Designing an antibody Fv against ribosomal protein bS18

A lysine on one of the target's helices stood out in this site, because both chains of the starting antibody met it: the heavy chain with hydrophobic side chains, the light chain with a negative charge. The target was small ribosomal subunit protein bS18 from Petrotoga mobilis.

Target sequence: MAYVKKERKRIKKCKLCRDNVEYIDYKDVRKLKEFMNDKGKILPKRINGNCAKHQRMVRTAIQRARKMMLVPYVNE

Starting Fv: VH: QVQLVQSGAEVKKPGASVKVSCKAFGYTFDDDPIHWVRQAPGQGLEWVGWINPDLGYTRYAQKFQGRVTMTRDTSISTAYMELSRLRSDDTAVYYCARLNIDPDSGLDSWGQGTMVTVSS VL: DIQMTQSPSSVSASVGDRVTIACQASQYVEDDLNWYQQRPGKAPQLLIYAADSLESGVPSRFSGSGSGTDFTLTINSLQPEDFATYYCQQDYGSPGTFGGGTKLEIK

All structures and outcomes here were computed by a model, and none has been verified experimentally. Residues are numbered sequentially along each chain, without an antibody numbering scheme.

That lysine was target K67. Around it, the target offered polar R59, Q63 and R64, a hydrophobic stretch of M68, M69 and L70, and the loop residues Y26, Y73 and E76. Each design was made from, and compared with, the best one so far, called the template.

1. Heavy-chain I51R+P103Y weakened predicted binding. In the template, I51 in CDR-H2 only grazed target M69, and P103 in CDR-H3 only grazed target R64. The variant could not be placed reliably, and such marginal contacts do not explain the loss.

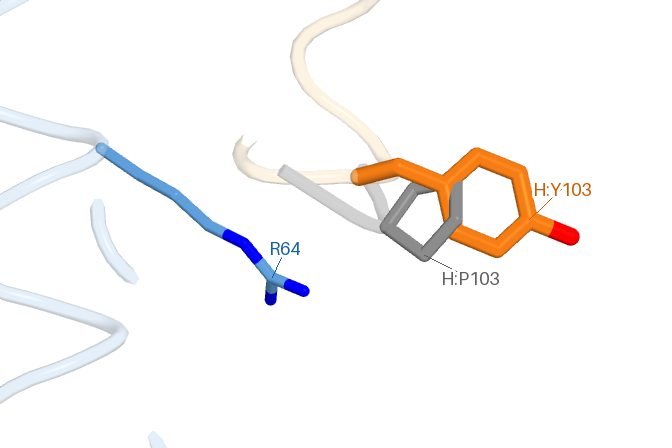
Heavy-chain P103Y is overlaid on the template's pose near target R64, with the old side chain gray, the new one orange and target residues blue. In every panel, a dashed line is a polar contact in that particular model; the text counts only contacts that most of the models share.

2. With heavy-chain P33E+R59K, the Fv was predicted to bind more weakly. P33 in CDR-H1 had rested against target M68, while heavy-chain R59 in CDR-H2 formed a salt bridge with target E76. No dependable pose emerged. A carboxylate may suit the methionine poorly, or lysine may replace arginine imperfectly despite keeping its charge.

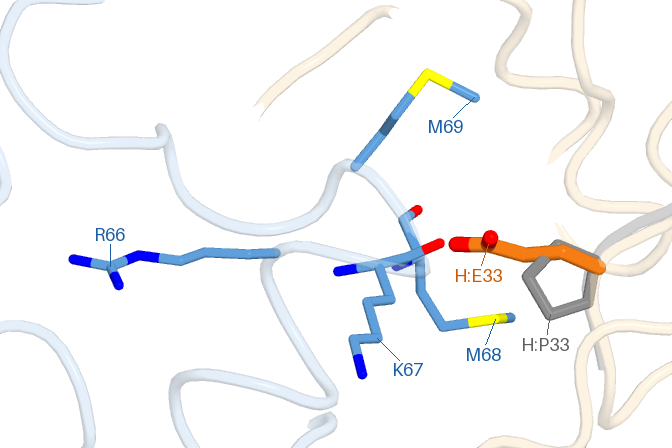
Heavy-chain P33E is overlaid on the template's pose beside target R66, K67, M68 and M69.

3. Heavy-chain I51T+L99I gave weaker predicted binding. L99 in CDR-H3 had lain against target K67, and I51 had brushed target M69. Isoleucine branches closer to the backbone than leucine and might fit the lysine less well, but the new pose was uncertain and either substitution could have been responsible.

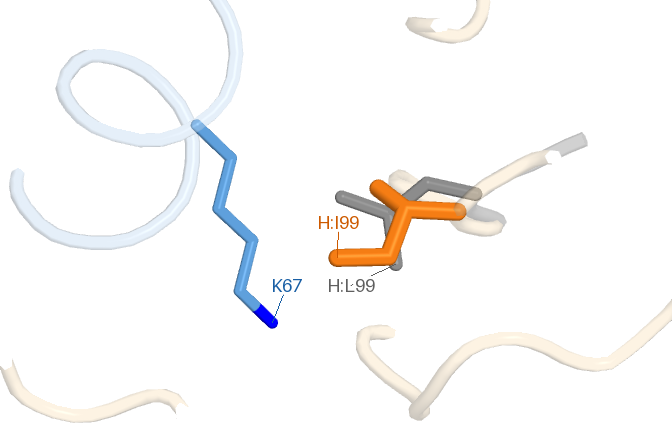
Heavy-chain L99I is shown with target K67.

4. Heavy-chain I101D lowered the predicted strength of binding. This CDR-H3 isoleucine had nestled among target Y26, R64, K67 and M68, with a backbone hydrogen bond to R64. The variant had no trustworthy pose. Although aspartate complements basic residues in charge, this spot probably called for a nonpolar group against the ring, the methionine and the hydrocarbon stems of arginine and lysine.

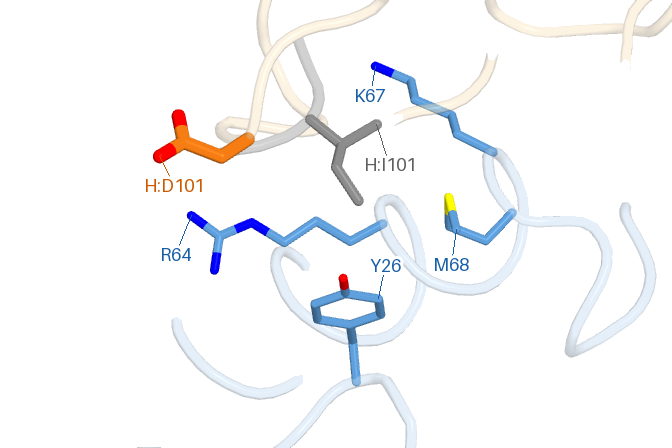
Heavy-chain I101D is overlaid on the template's pose among target Y26, R64, K67 and M68.

5. Heavy-chain Y57F left predicted binding about the same. Both rings at this CDR-H2 position packed against target M69, suggesting that the hydroxyl contributed little. The template kept its tyrosine.

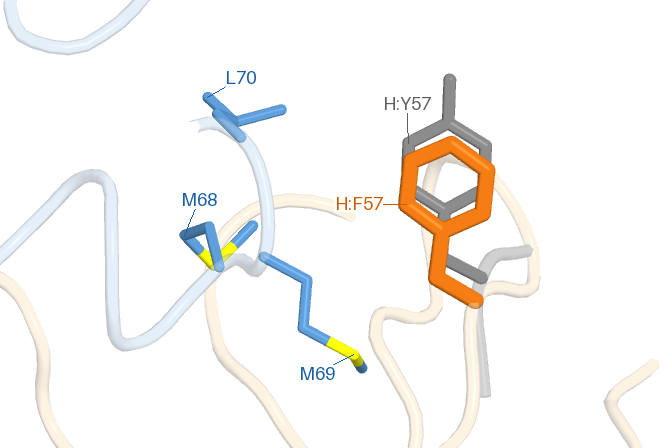
Heavy-chain Y57F appears beside target M68, M69 and L70.

6. Heavy-chain P103D made little difference to predicted binding. The proline's faint contact with target R64 disappeared, and the aspartate found no lasting partner. Next door, heavy-chain D102 exchanged its salt bridge to R64 for a backbone hydrogen bond, so the added charge brought no new ion pair. The substitution was not kept.

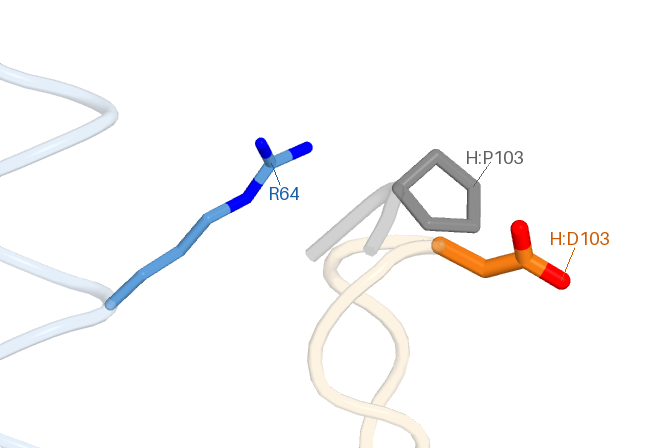
Heavy-chain P103D is shown near target R64.

7. After light-chain G93P+S94G, predicted binding was essentially unchanged. In CDR-L3, G93 had skimmed target Y73, and the proline skimmed both Y73 and target E76. S94 had packed against Y73, whereas glycine hardly reached it. This edge of the interface seemed tolerant, and the starting Fv remained the template.

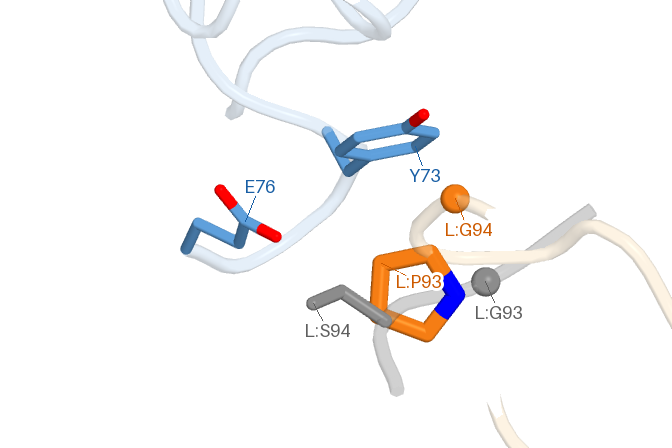
Light-chain G93P+S94G is shown with target Y73 and E76, the old binder overlaid on the new pose.

8. Light-chain D32E strengthened predicted binding. The CDR-L1 aspartate had scarcely reached target Q63. Glutamate packed against Q63, hydrogen-bonded to it and formed a salt bridge with target K67, against which light-chain D91 now also packed. Since the charge was the same, the gain probably came from the reach of an extra methylene. This design became the template.

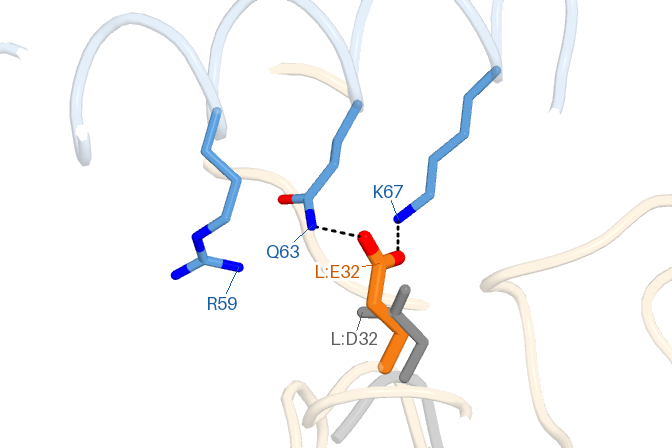
Light-chain D32E appears with target R59, Q63 and K67.

9. The heavy-chain I101V design was predicted to bind more weakly. Valine kept the backbone hydrogen bond to target R64 and the contacts with target Y26 and M68, but no longer packed against R64 or K67. Together with the aspartate in design 4, this suggested that the position needed sufficient size as well as hydrophobicity.

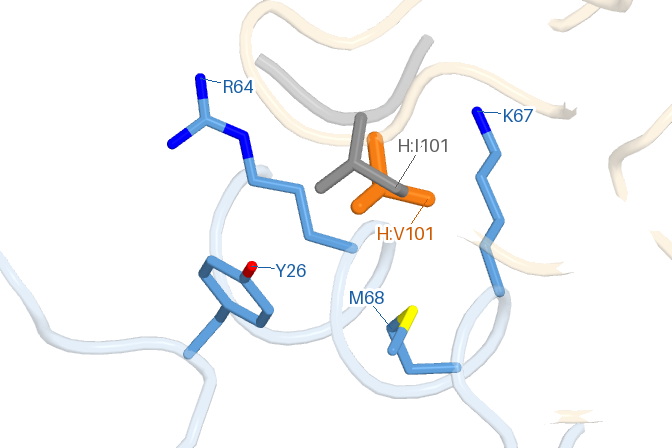
Heavy-chain I101V is shown among target Y26, R64, K67 and M68.

10. Predicted binding was weaker with heavy-chain D31S+P33I. In CDR-H1, D31 had lightly touched target Y26, K27 and M68, and P33 had sat against M68. The variant's placement was unreliable. Both charged and hydrophobic replacements of P33 had now accompanied losses, hinting that proline's shape or rigidity mattered, though neither was tested alone.

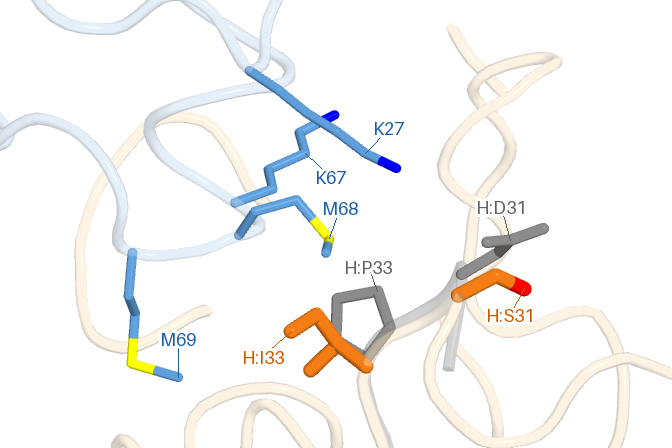
Heavy-chain D31S+P33I appears beside target K27, K67, M68 and M69.

11. Light-chain E32Y+D91K made predicted binding far weaker. E32 in CDR-L1 and D91 in CDR-L3 had each formed a salt bridge with target K67, and E32 had also hydrogen-bonded to target Q63. No reliable pose was found, but removing both acids and putting a positive charge near the lysine plausibly turned attraction into repulsion.

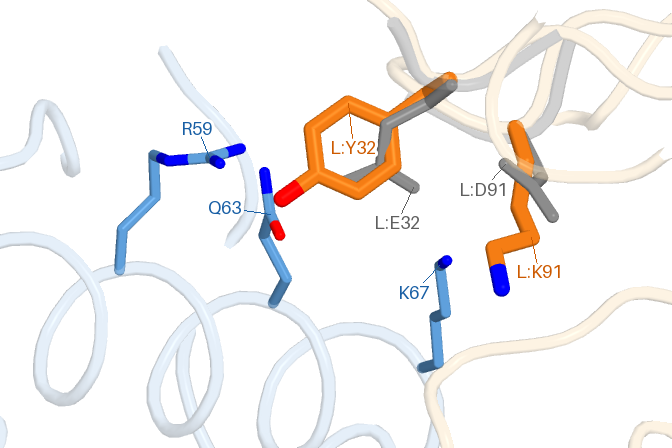
Light-chain E32Y+D91K is overlaid on the template's pose with target R59, Q63 and K67.

12. With heavy-chain D102L + light-chain S94G, the Fv was predicted to bind far more tightly. In CDR-H3, leucine gave up the aspartate's salt bridge to target R64, still packed against that arginine and also reached target Y26. The glycine again loosened contact with target Y73. Added nonpolar packing is the likelier explanation, since S94G had been part of a neutral pair in design 7, but the leucine was never tested alone. Both substitutions entered the template.

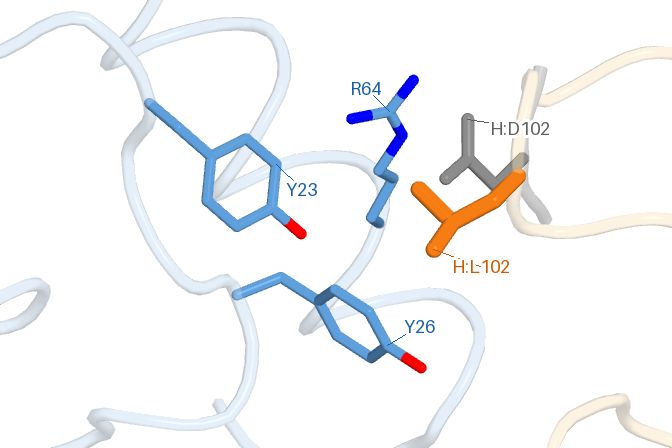
Heavy-chain D102L is shown with target Y23, Y26 and R64.

13. Heavy-chain L55M+L99I sharply weakened predicted binding. L55 in CDR-H2 had grazed target L70 and L99 had packed against target K67; neither replacement held a steady contact. L99I had also featured in design 3, which pointed to leucine's shape being important without proving it.

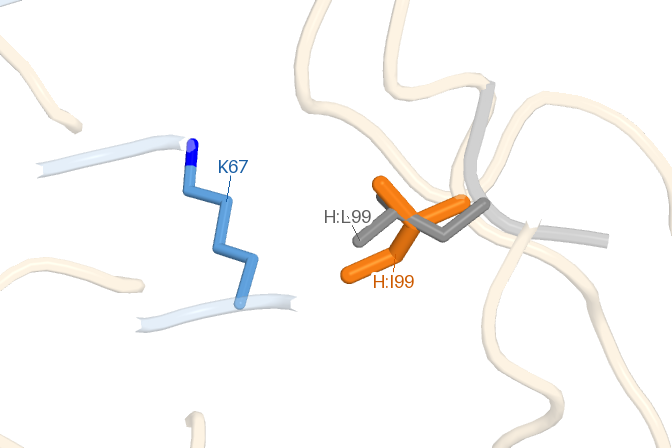
Heavy-chain L99I appears beside target K67.

14. For heavy-chain D30Y+Y57L, predicted binding stayed about level. Position 30 in CDR-H1 remained at the fringe of target M68, and leucine took over the tyrosine's packing against target M69. An aromatic ring thus seemed dispensable at position 57. Neither substitution was carried forward.

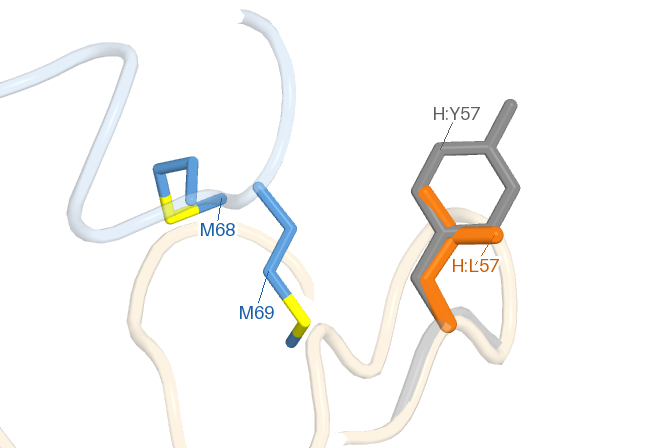
Heavy-chain Y57L is shown with target M68 and M69.

15. The heavy-chain W50E+N52G design was predicted to bind much more weakly. In CDR-H2, W50 had spanned target K67, M69 and Y73, while N52 hydrogen-bonded to the backbone of target M68. Glutamate retained only the M69 contact, and glycine lost the hydrogen bond. New packing by heavy-chain P53 against target M68, and by heavy-chain R59 against target Y73, apparently could not compensate.

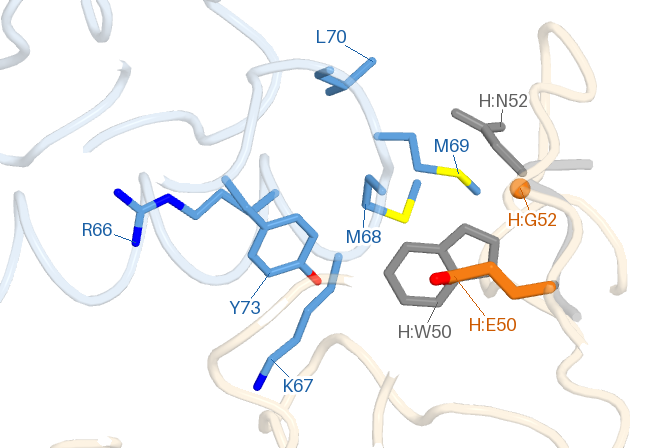
Heavy-chain W50E+N52G appears with target K67, M68, M69, Y73 and their neighbours.

16. Heavy-chain D30T+D104V produced stronger predicted binding. In the template, D104 in CDR-H3 had packed against target R64 and K67 and formed a salt bridge with K67. Valine kept the packing without the charge, while position 30 still only brushed target M68. Light-chain D31 gained a salt bridge to target R59, and light-chain D91 traded its packing against K67 for a backbone hydrogen bond. With light-chain acids already pairing the lysine, valine may have been cheaper to bury than aspartate, although the substitutions were not separated. Both were kept.

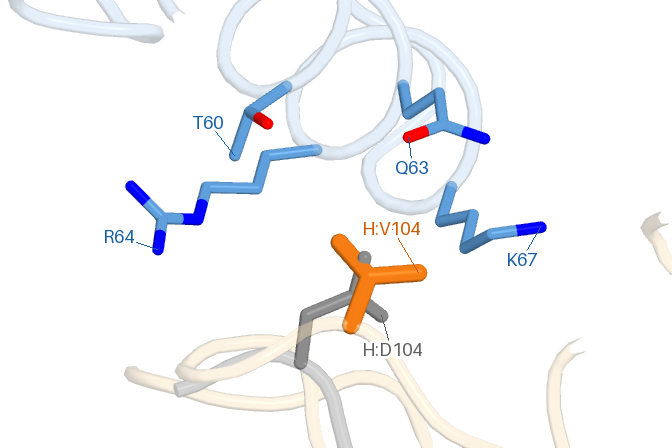
Heavy-chain D104V is shown with target T60, Q63, R64 and K67.

Design 16 was the best overall, carrying heavy-chain D30T+D102L+D104V and light-chain D32E+S94G. It was predicted to bind far more tightly than the starting Fv, with moderate confidence in the modelled interface.

Final Fv: VH: QVQLVQSGAEVKKPGASVKVSCKAFGYTFTDDPIHWVRQAPGQGLEWVGWINPDLGYTRYAQKFQGRVTMTRDTSISTAYMELSRLRSDDTAVYYCARLNILPVSGLDSWGQGTMVTVSS VL: DIQMTQSPSSVSASVGDRVTIACQASQYVEDELNWYQQRPGKAPQLLIYAADSLESGVPSRFSGSGSGTDFTLTINSLQPEDFATYYCQQDYGGPGTFGGGTKLEIK

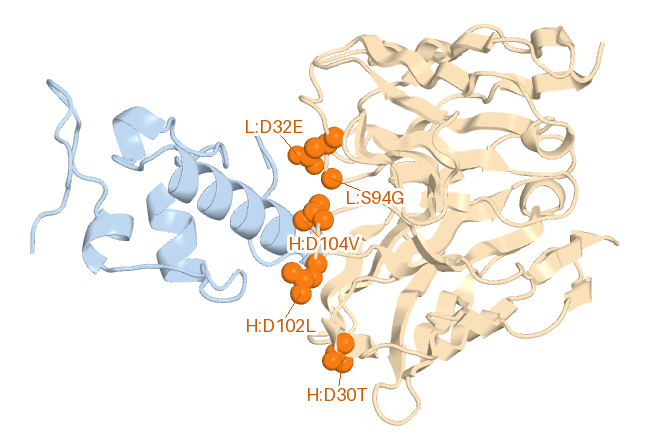
The final complex is shown with the target pale blue, the binder pale orange and the side chains that differ from the start as orange spheres.

The predictions favor a binder that meets both the charged tips and the hydrocarbon stems of this target's basic residues. The light chain supplies acids: E32 long enough to reach target Q63 and K67, D91 paired with K67, and E30 and D31 facing target R59. Heavy-chain CDR-H3 supplies nonpolar packing against target Y26, R64, K67 and M68. The evidence there is clearest for I101, while support for L99, L102 and V104 comes from paired substitutions.

Around the target's methionines, the predictions favor keeping heavy-chain P33, the broad ring of W50 and the hydrogen-bonding amide of N52, whereas position 57 appears to accept tyrosine, phenylalanine or leucine. They argue against shrinking or charging heavy-chain I101, replacing the light-chain acids beside target K67 with bulky or basic residues, and assuming that every position facing a basic patch should be acidic.